Substitutions in an antibody Fv modelled against a YbjN domain-containing protein

The target was a YbjN domain-containing protein from Streptomyces.

Target sequence: MPQNPTVLAQGLLNRMGLGAAGAELDAGSPVTLAVGGDRLITIMRVEDTLVLGAAFADHDGEALLREAAPQLQEIVENTPLPAAFAAGSLVLDTDSRPPRLGGHLDPEAVTTSEDVAEALGFLINLLDHTSTQLAPARHDPGRAV

Starting Fv, numbered sequentially along each chain: VH: EVQLVESGGGLIQPGGSLRLSCVVSGFPVNFYSMSWIRQAPGKGLEWVSVIYTSGSIYYADSVKGRFTISRDSSQNTLYLQMNSLRAEDTAVYYCARRIRGLDAWGQGTLVTVSS VL: DIQMTQSPSPLSASVGDRVTITCQASQDIGNKLNWYQQKPGKAPKLLIHDASKLHAGVPSRFSGSGSGTDFTFTISSLQPEDIATYYCQQHYDYPWTFGGGTKVEIK

Here is the predicted structure of the unmutated complex.
Amino acid sequence: MPQNPTVLAQGLLNRMGLGAAGAELDAGSPVTLAVGGDRLITIMRVEDTLVLGAAFADHDGEALLREAAPQLQEIVENTPLPAAFAAGSLVLDTDSRPPRLGGHLDPEAVTTSEDVAEALGFLINLLDHTSTQLAPARHDPGRAV
Amino acid sequence: EVQLVESGGGLIQPGGSLRLSCVVSGFPVNFYSMSWIRQAPGKGLEWVSVIYTSGSIYYADSVKGRFTISRDSSQNTLYLQMNSLRAEDTAVYYCARRIRGLDAWGQGTLVTVSS
Amino acid sequence: DIQMTQSPSPLSASVGDRVTITCQASQDIGNKLNWYQQKPGKAPKLLIHDASKLHAGVPSRFSGSGSGTDFTFTISSLQPEDIATYYCQQHYDYPWTFGGGTKVEIK
Repeated sequence: MPQNPTVLAQGLLNRMGLGAAGAELDAGSPVTLAVGGDRLITIMRVEDTLVLGAAFADHDGEALLREAAPQLQEIVENTPLPAAFAAGSLVLDTDSRPPRLGGHLDPEAVTTSEDVAEALGFLINLLDHTSTQLAPARHDPGRAV
Repeated sequence: EVQLVESGGGLIQPGGSLRLSCVVSGFPVNFYSMSWIRQAPGKGLEWVSVIYTSGSIYYADSVKGRFTISRDSSQNTLYLQMNSLRAEDTAVYYCARRIRGLDAWGQGTLVTVSS
Repeated sequence: DIQMTQSPSPLSASVGDRVTITCQASQDIGNKLNWYQQKPGKAPKLLIHDASKLHAGVPSRFSGSGSGTDFTFTISSLQPEDIATYYCQQHYDYPWTFGGGTKVEIK
């Protein structure tokens, strides 16, 4: 049986030192976390599921994500999704402010807070992939990144 | 075009150390959880360790405290540092990617621990 | 640790036979069981994940069923290339454990 989504998220929040944030999830409010100084992570409860999002926090990262969007979209469409994400749920949303990568978790696959952490780890690593591997502007000495 | 290639195996005396490498191509090593599995000659499969995208790590009890799994995204490589080796660690060591199961495996590298 | 018991081992069958291998877990593992094939001298291959889900590219003669503690792996019509050892593996709790393997041979 799928566990209570707030309980699953609370385990992750506790490990991150944010144990008080669970009440916001129960109220249907997103919890936003700054990670590594330049990344935003969003956790939100929607009915019986968790919805995760990841974005760059700064202007340069936003521009980078938009520039790398075609290559990242190809990855989103063609790379096997980790088991934690529901089929087809991973979305690159370049229209949001900031642009972001996210999806809803599969309640049948996500049974522990570690499963939530694994899903977030994938999103963060995919964002970092855009900054190190996909964006041609970072390899052009005539352009600032 | 997914490929995993292990190296670093060899003959070592009990108490010695080896570091195994698994060079990955076709996907970034930090996109999925990665695992080491071993197989003693003529025996079955034994899970050794897993590293998750989150950085969480788990070990089999038989290797806990002696083995360390790690990865280097810049070299796209998974590692297994093996210390205080024992005769029962003799096996072919496989690296594998885990999505819904261990869906991609290397060819393995043989570690022989013998005096 | 969760013990995984496979039977039979070994198994001899003729080409065209229906082959059934069972795997029993020492506790309820839900559907968190995978099946692997290993041919002599080769790395294992994933055939089935989560008890019954066929991995991409795996022939449809392979199937799996079961939940809880009792799981079944079936080859509907044994082919010569199916000579291999088959392993079940639970991924419900650490340490992940494999069954002892079932070596399938041709009579």

None of these antibodies was made or assayed, and all structures and binding effects are predictions.

Trial 1 put asparagine in place of heavy-chain Ser33, a CDR-H1 residue that only grazed target Glu118. The predicted interface was far worse than that of the starting design, which remained the working design. No reliable binding pose emerged, but the result suggested little room for a larger side chain here.

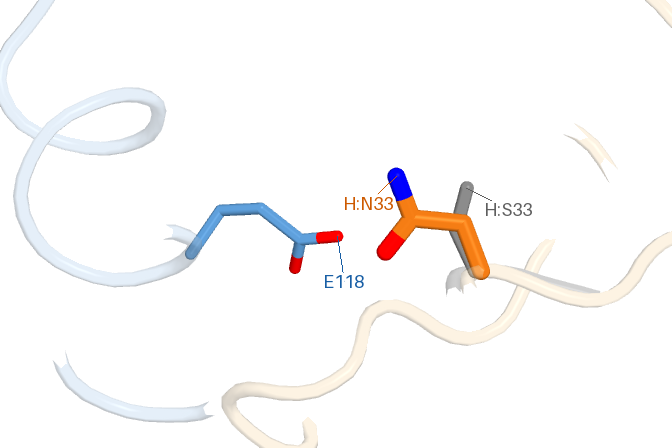
Asparagine (orange) in place of heavy-chain Ser33 (gray), overlaid on the earlier pose, with target Glu118 in blue. These views use one predicted model apiece and draw its polar contacts as dashes; the text goes by what most predictions agree on, which may be fewer bonds.

Trial 2 combined valine in place of heavy-chain Thr53 (CDR-H2) with tyrosine in place of heavy-chain Arg100 (CDR-H3). The threonine had hydrogen-bonded to the side chain and backbone of target Glu118 and rested against Glu118 and Gly121, while the arginine had hydrogen-bonded to the backbone of target Leu81 and touched Ala83. For this variant, the predicted strength of binding shrank, and its placement was uncertain. Valine resembles threonine in shape but lacks its hydroxyl, a plausible cost that could not be separated from the loss of arginine.

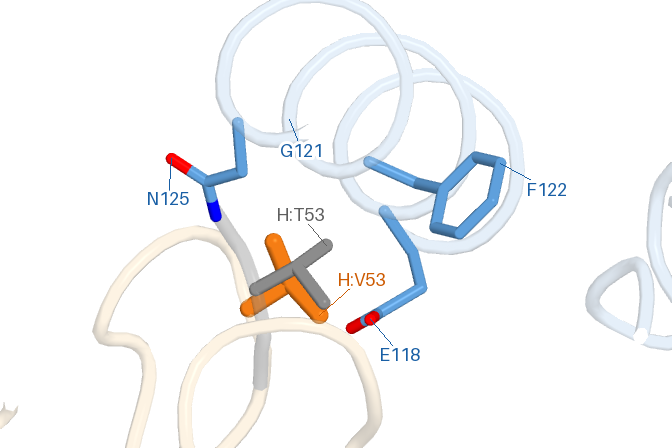
Valine in place of heavy-chain Thr53, with target Glu118, Gly121, Phe122 and Asn125.

Trial 3 introduced asparagine in place of heavy-chain Tyr52 and leucine in place of heavy-chain Thr53, CDR-H2 neighbours that had both lain against target Glu118. Per the model, the pair probably impaired recognition of the target. The variant had no dependable pose, and either substitution could have disturbed the fit around the glutamate.

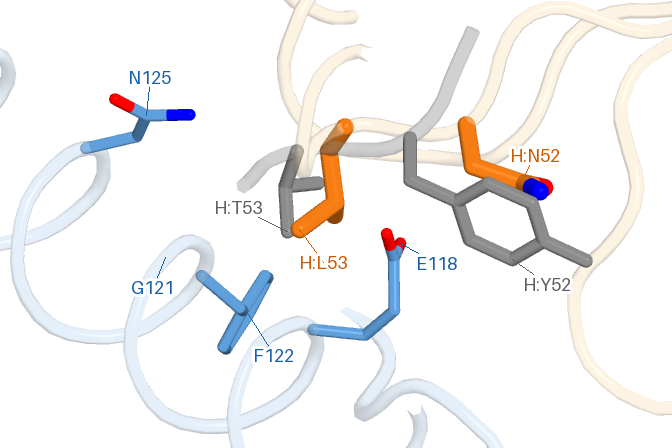
Asparagine and leucine in place of heavy-chain Tyr52 and Thr53, with target Glu118, Gly121, Phe122 and Asn125.

Trial 4 put asparagine in place of both heavy-chain Ser33, near target Glu118, and heavy-chain Ser54, which had touched target Ala117 from CDR-H2. The computed interface was much poorer than that of the working design, and its geometry was unresolved. Asn33 alone had already been very costly, so little could be concluded about Asn54.

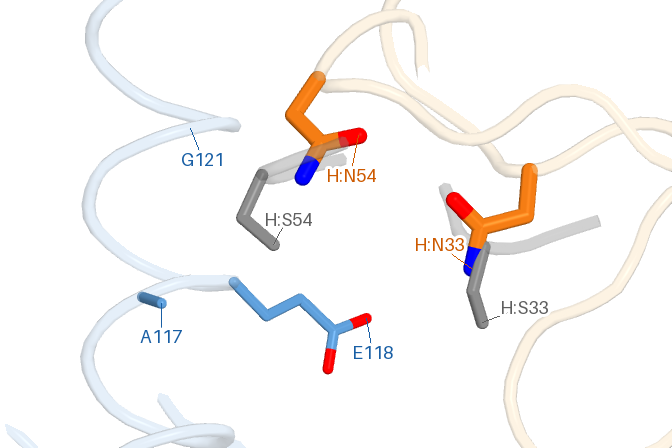
Asparagines in place of heavy-chain Ser33 and Ser54, with target Ala117, Glu118 and Gly121.

Trial 5 used glycine in place of heavy-chain Asn30 (CDR-H1), which had packed against target Asn125 and made a backbone hydrogen bond to it. The expected strength of binding fell sharply, leaving no trustworthy pose. Glycine can still form backbone hydrogen bonds, so lost side-chain packing or a more flexible loop may have been responsible.

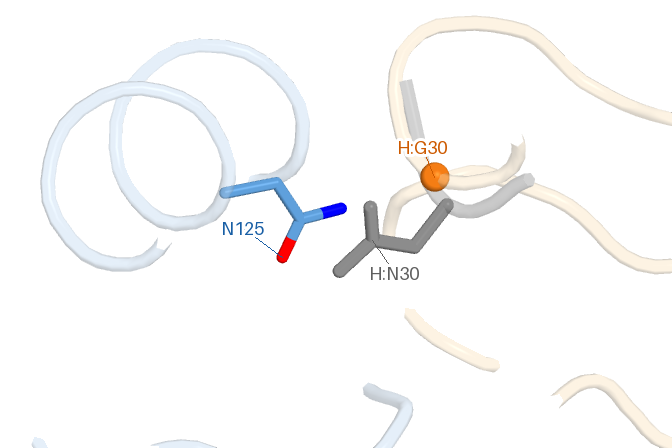
Glycine in place of heavy-chain Asn30, with target Asn125.

Trial 6 put histidine in place of heavy-chain Tyr52, which had leaned on target Glu118. Per the model, this probably enhanced recognition, and the variant became the working design. His52 kept the packing and added a hydrogen bond to Glu118, although heavy-chain Thr53 stopped packing against that residue. The smaller ring presumably placed a donor where the glutamate could reach it.

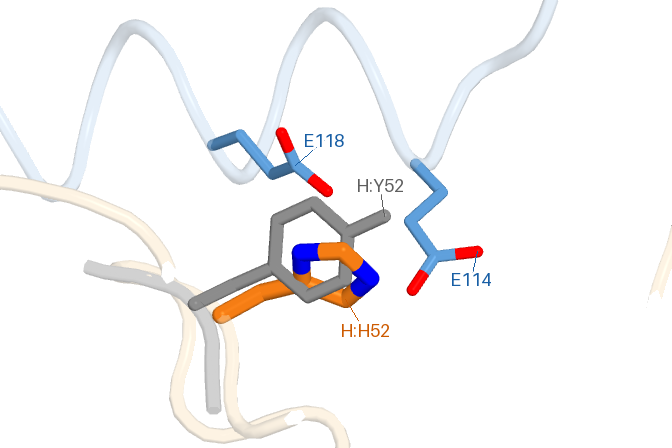
Histidine in place of heavy-chain Tyr52, with target Glu114 and Glu118.

Trial 7 introduced leucine in place of heavy-chain Thr53, which now hydrogen-bonded to the backbone of target Glu118 and touched Gly121. The predicted interface was far worse than that of the working design, and the complex could not be modelled reliably. Leucine is bulkier and has no hydroxyl, so it probably both crowded the target helix and gave up a polar anchor.

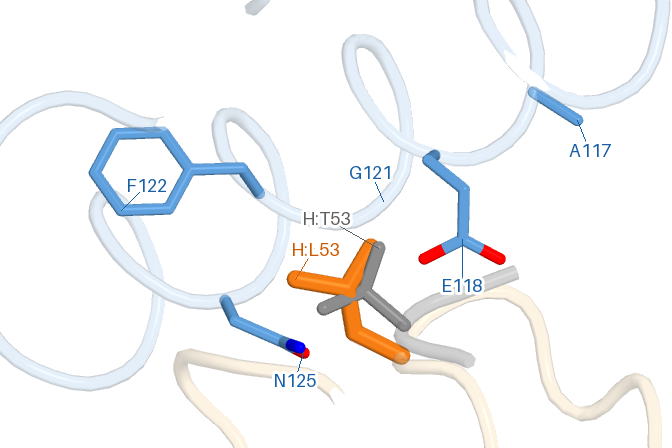
Leucine in place of heavy-chain Thr53, with target Ala117, Glu118, Gly121, Phe122 and Asn125.

Trial 8 paired aspartate in place of heavy-chain Ser54 with methionine in place of heavy-chain Tyr58, both in CDR-H2. The serine had touched target Ala117, and the tyrosine had packed against and hydrogen-bonded to target Glu114. The predicted strength of binding grew, and both substitutions were carried forward. Asp54 stayed against Ala117 and formed a salt bridge with target Arg15, whereas Met58 made no lasting contact. Elsewhere, heavy-chain Tyr32 reached target Pro82, and heavy-chain Thr53 gained packing with target Phe122 and a backbone hydrogen bond to Asn125. The new charge pair was a plausible contributor, but neither substitution was tried alone.

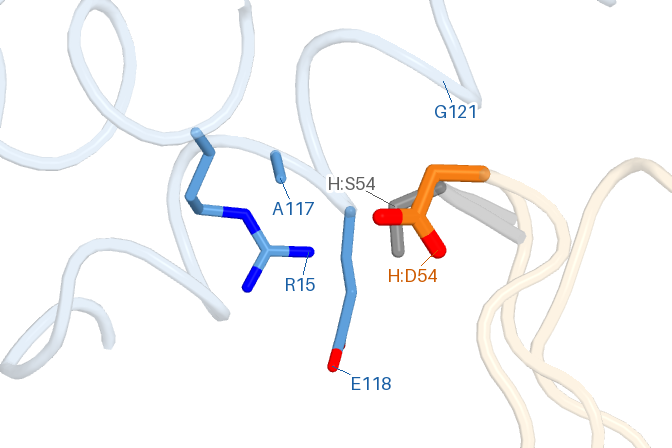
Aspartate in place of heavy-chain Ser54, with target Arg15, Ala117, Glu118 and Gly121.

Trial 9 put leucine in place of heavy-chain Thr53 in this new setting, where the threonine touched target Gly121 and Phe122 and hydrogen-bonded with Glu118 and Asn125. Per the model, recognition was probably severely impaired. No pose was convincing, and the repeated loss pointed to a need for a small, polar side chain against the helix.

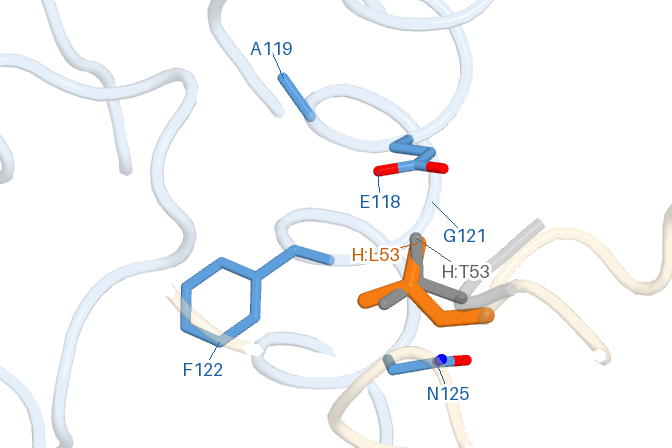
Leucine in place of heavy-chain Thr53, with target Glu118, Ala119, Gly121, Phe122 and Asn125.

Trial 10 combined tyrosine in place of heavy-chain His52, a hydrogen-bond partner of target Glu118, with phenylalanine in place of heavy-chain Arg100, which had rested on target Ala83. The computed interface was much worse than that of the working design, and its contacts could not be assigned. Undoing the substitution from trial 6 probably contributed, while the phenylalanine's share remained unknown.

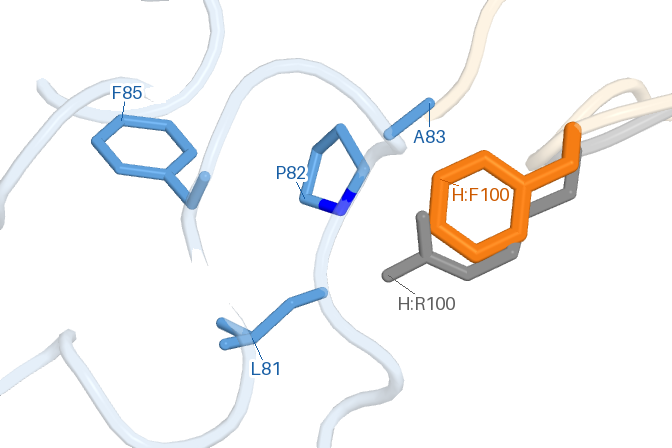
Phenylalanine in place of heavy-chain Arg100, overlaid on the earlier pose, with target Leu81, Pro82, Ala83 and Phe85.

Trial 11 introduced leucine in place of heavy-chain Tyr32 (CDR-H1) and tyrosine in place of heavy-chain Met58. Tyr32 had hydrogen-bonded to the backbone of target Pro80 and packed against Pro80 and Pro82, while Met58 had no regular partner. The expected strength of binding grew, and this variant became the working design. Leu32 lay along target Pro80, Leu81 and Pro82, but Tyr58 did not recover its original contacts. Heavy-chain Phe27 and Arg97 now met target Pro80, and heavy-chain Ile99 moved from Pro80 to Ala83. Heavy-chain Thr53 left target Gly121, and light-chain Lys32 lost a hydrogen bond to the backbone of target Glu108. An aliphatic side chain may have fitted the nonpolar, proline-rich loop better, although its effect was not isolated.

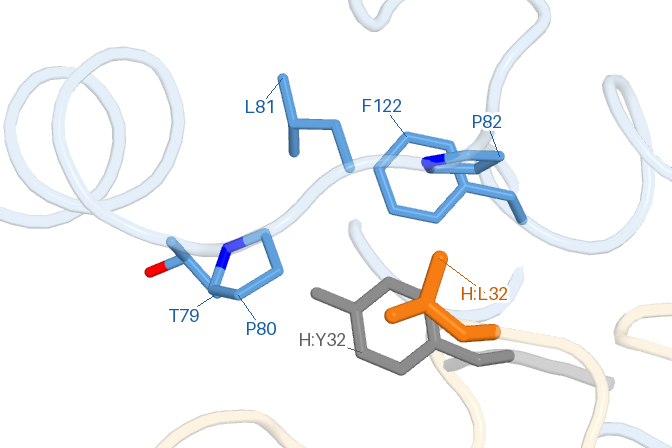
Leucine in place of heavy-chain Tyr32, with target Thr79, Pro80, Leu81, Pro82 and Phe122.

Trial 12 put tyrosine in place of heavy-chain Leu32, which had covered target Pro80 to Pro82, and proline in place of heavy-chain Ile99 (CDR-H3), which had touched target Ala83. Per the model, the pair probably weakened recognition greatly. Tyr32 regained its hydrogen bond but packed only against Pro80, and Pro99 formed a backbone-to-backbone hydrogen bond with Ala83. Salt bridges joined heavy-chain Arg98 to target Glu118 and light-chain Lys32 to target Asp115, while heavy-chain Phe27 and Arg97 parted from target Pro80. The polar gains apparently did not offset the lost packing, and proline may also have strained CDR-H3.

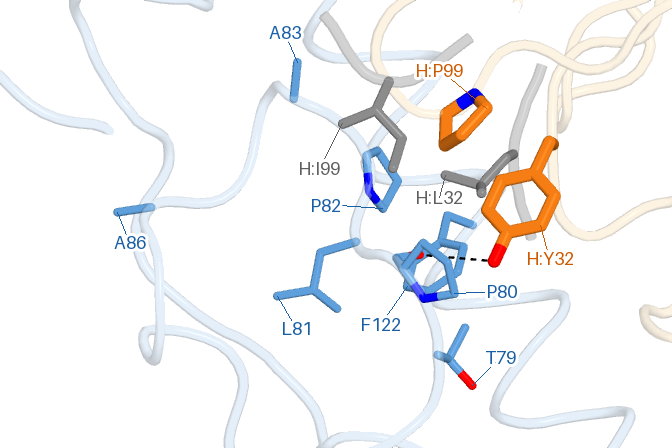
Tyrosine and proline in place of heavy-chain Leu32 and Ile99, with target Thr79 to Ala83, Ala86 and Phe122.

Trial 13 used arginine in place of heavy-chain Gly55, a CDR-H2 residue without persistent target contacts. The predicted interface was about equal to that of the working design, which was retained. Arg55 likewise found no stable partner. The salt bridge between heavy-chain Asp54 and target Arg15 disappeared, and one appeared between light-chain Lys53 and target Glu108. These changes may have cancelled, or neither may have mattered much.

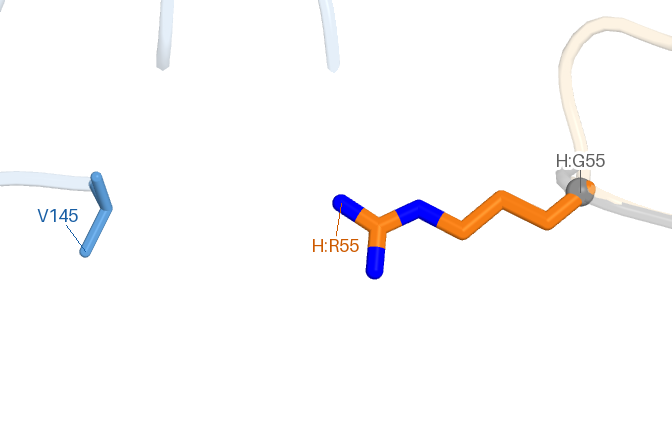
Arginine in place of heavy-chain Gly55, with target Val145.

Trial 14 paired isoleucine in place of heavy-chain Phe31 (CDR-H1) with lysine in place of heavy-chain Arg98 (CDR-H3). The phenylalanine had sat among target Thr79, Phe122, Asn125, Leu126 and His129, while the arginine had only brushed target Glu118. The modelled strength of binding dropped steeply. Ile31 reached only Phe122 and Asn125, and Lys98 had no consistent contact. In the heavy chain, Leu32 lost target Leu81, Arg97 lost target Pro80, and Ile99 shifted from target Ala83 to Pro82. Isoleucine probably underfilled the space left by the aromatic ring, though a cost from lysine could not be excluded.

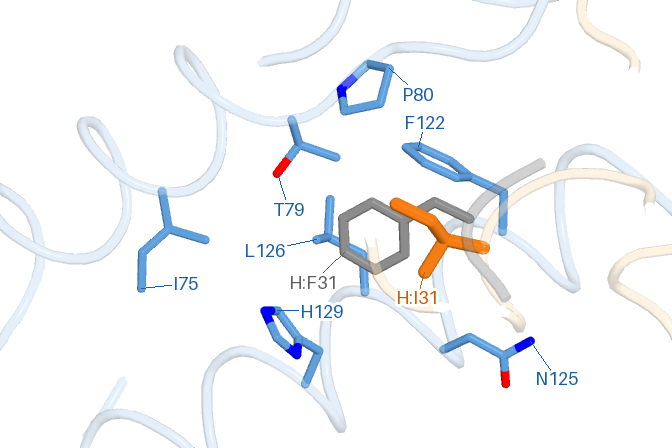
Isoleucine in place of heavy-chain Phe31, with target Ile75, Thr79, Pro80, Phe122, Asn125, Leu126 and His129.

The best design overall came from trial 11 and differed from the start by heavy-chain Leu32, His52 and Asp54. Its interface was modelled with confidence, and its predicted binding was far better than that of the starting Fv.

Final Fv: VH: EVQLVESGGGLIQPGGSLRLSCVVSGFPVNFLSMSWIRQAPGKGLEWVSVIHTDGSIYYADSVKGRFTISRDSSQNTLYLQMNSLRAEDTAVYYCARRIRGLDAWGQGTLVTVSS VL: DIQMTQSPSPLSASVGDRVTITCQASQDIGNKLNWYQQKPGKAPKLLIHDASKLHAGVPSRFSGSGSGTDFTFTISSLQPEDIATYYCQQHYDYPWTFGGGTKVEIK

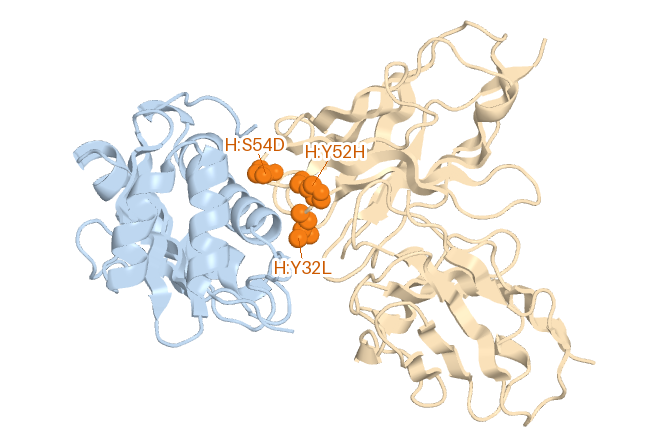
The final complex, with the target in pale blue, the binder in pale orange and side chains that differ from the start as orange spheres.

The predictions favored a heavy chain that gripped both a target helix and the proline-rich loop. Along the helix, they preferred heavy-chain Asn30 against target Asn125, aromatic Phe31 against target Phe122, Leu126 and His129, and His52 and the small, hydroxyl-bearing Thr53 as hydrogen-bond partners for target Glu118. Heavy-chain Asp54 offered a negative charge to target Arg15, and aliphatic Leu32 covered the loop alongside Phe27, Arg97 and Ile99. Heavy-chain Arg100 formed a salt bridge with target Asp106, and light-chain Lys32 hydrogen-bonded to target Thr111.

The heavy-chain substitutions most clearly disfavored were glycine at 30, asparagine at 33 and leucine at 53. Isoleucine at 31, proline at 99 and aromatic residues at 100 also accompanied weaker predicted binding, but these cautions, like the preferences at 32 and 54, rested on paired substitutions.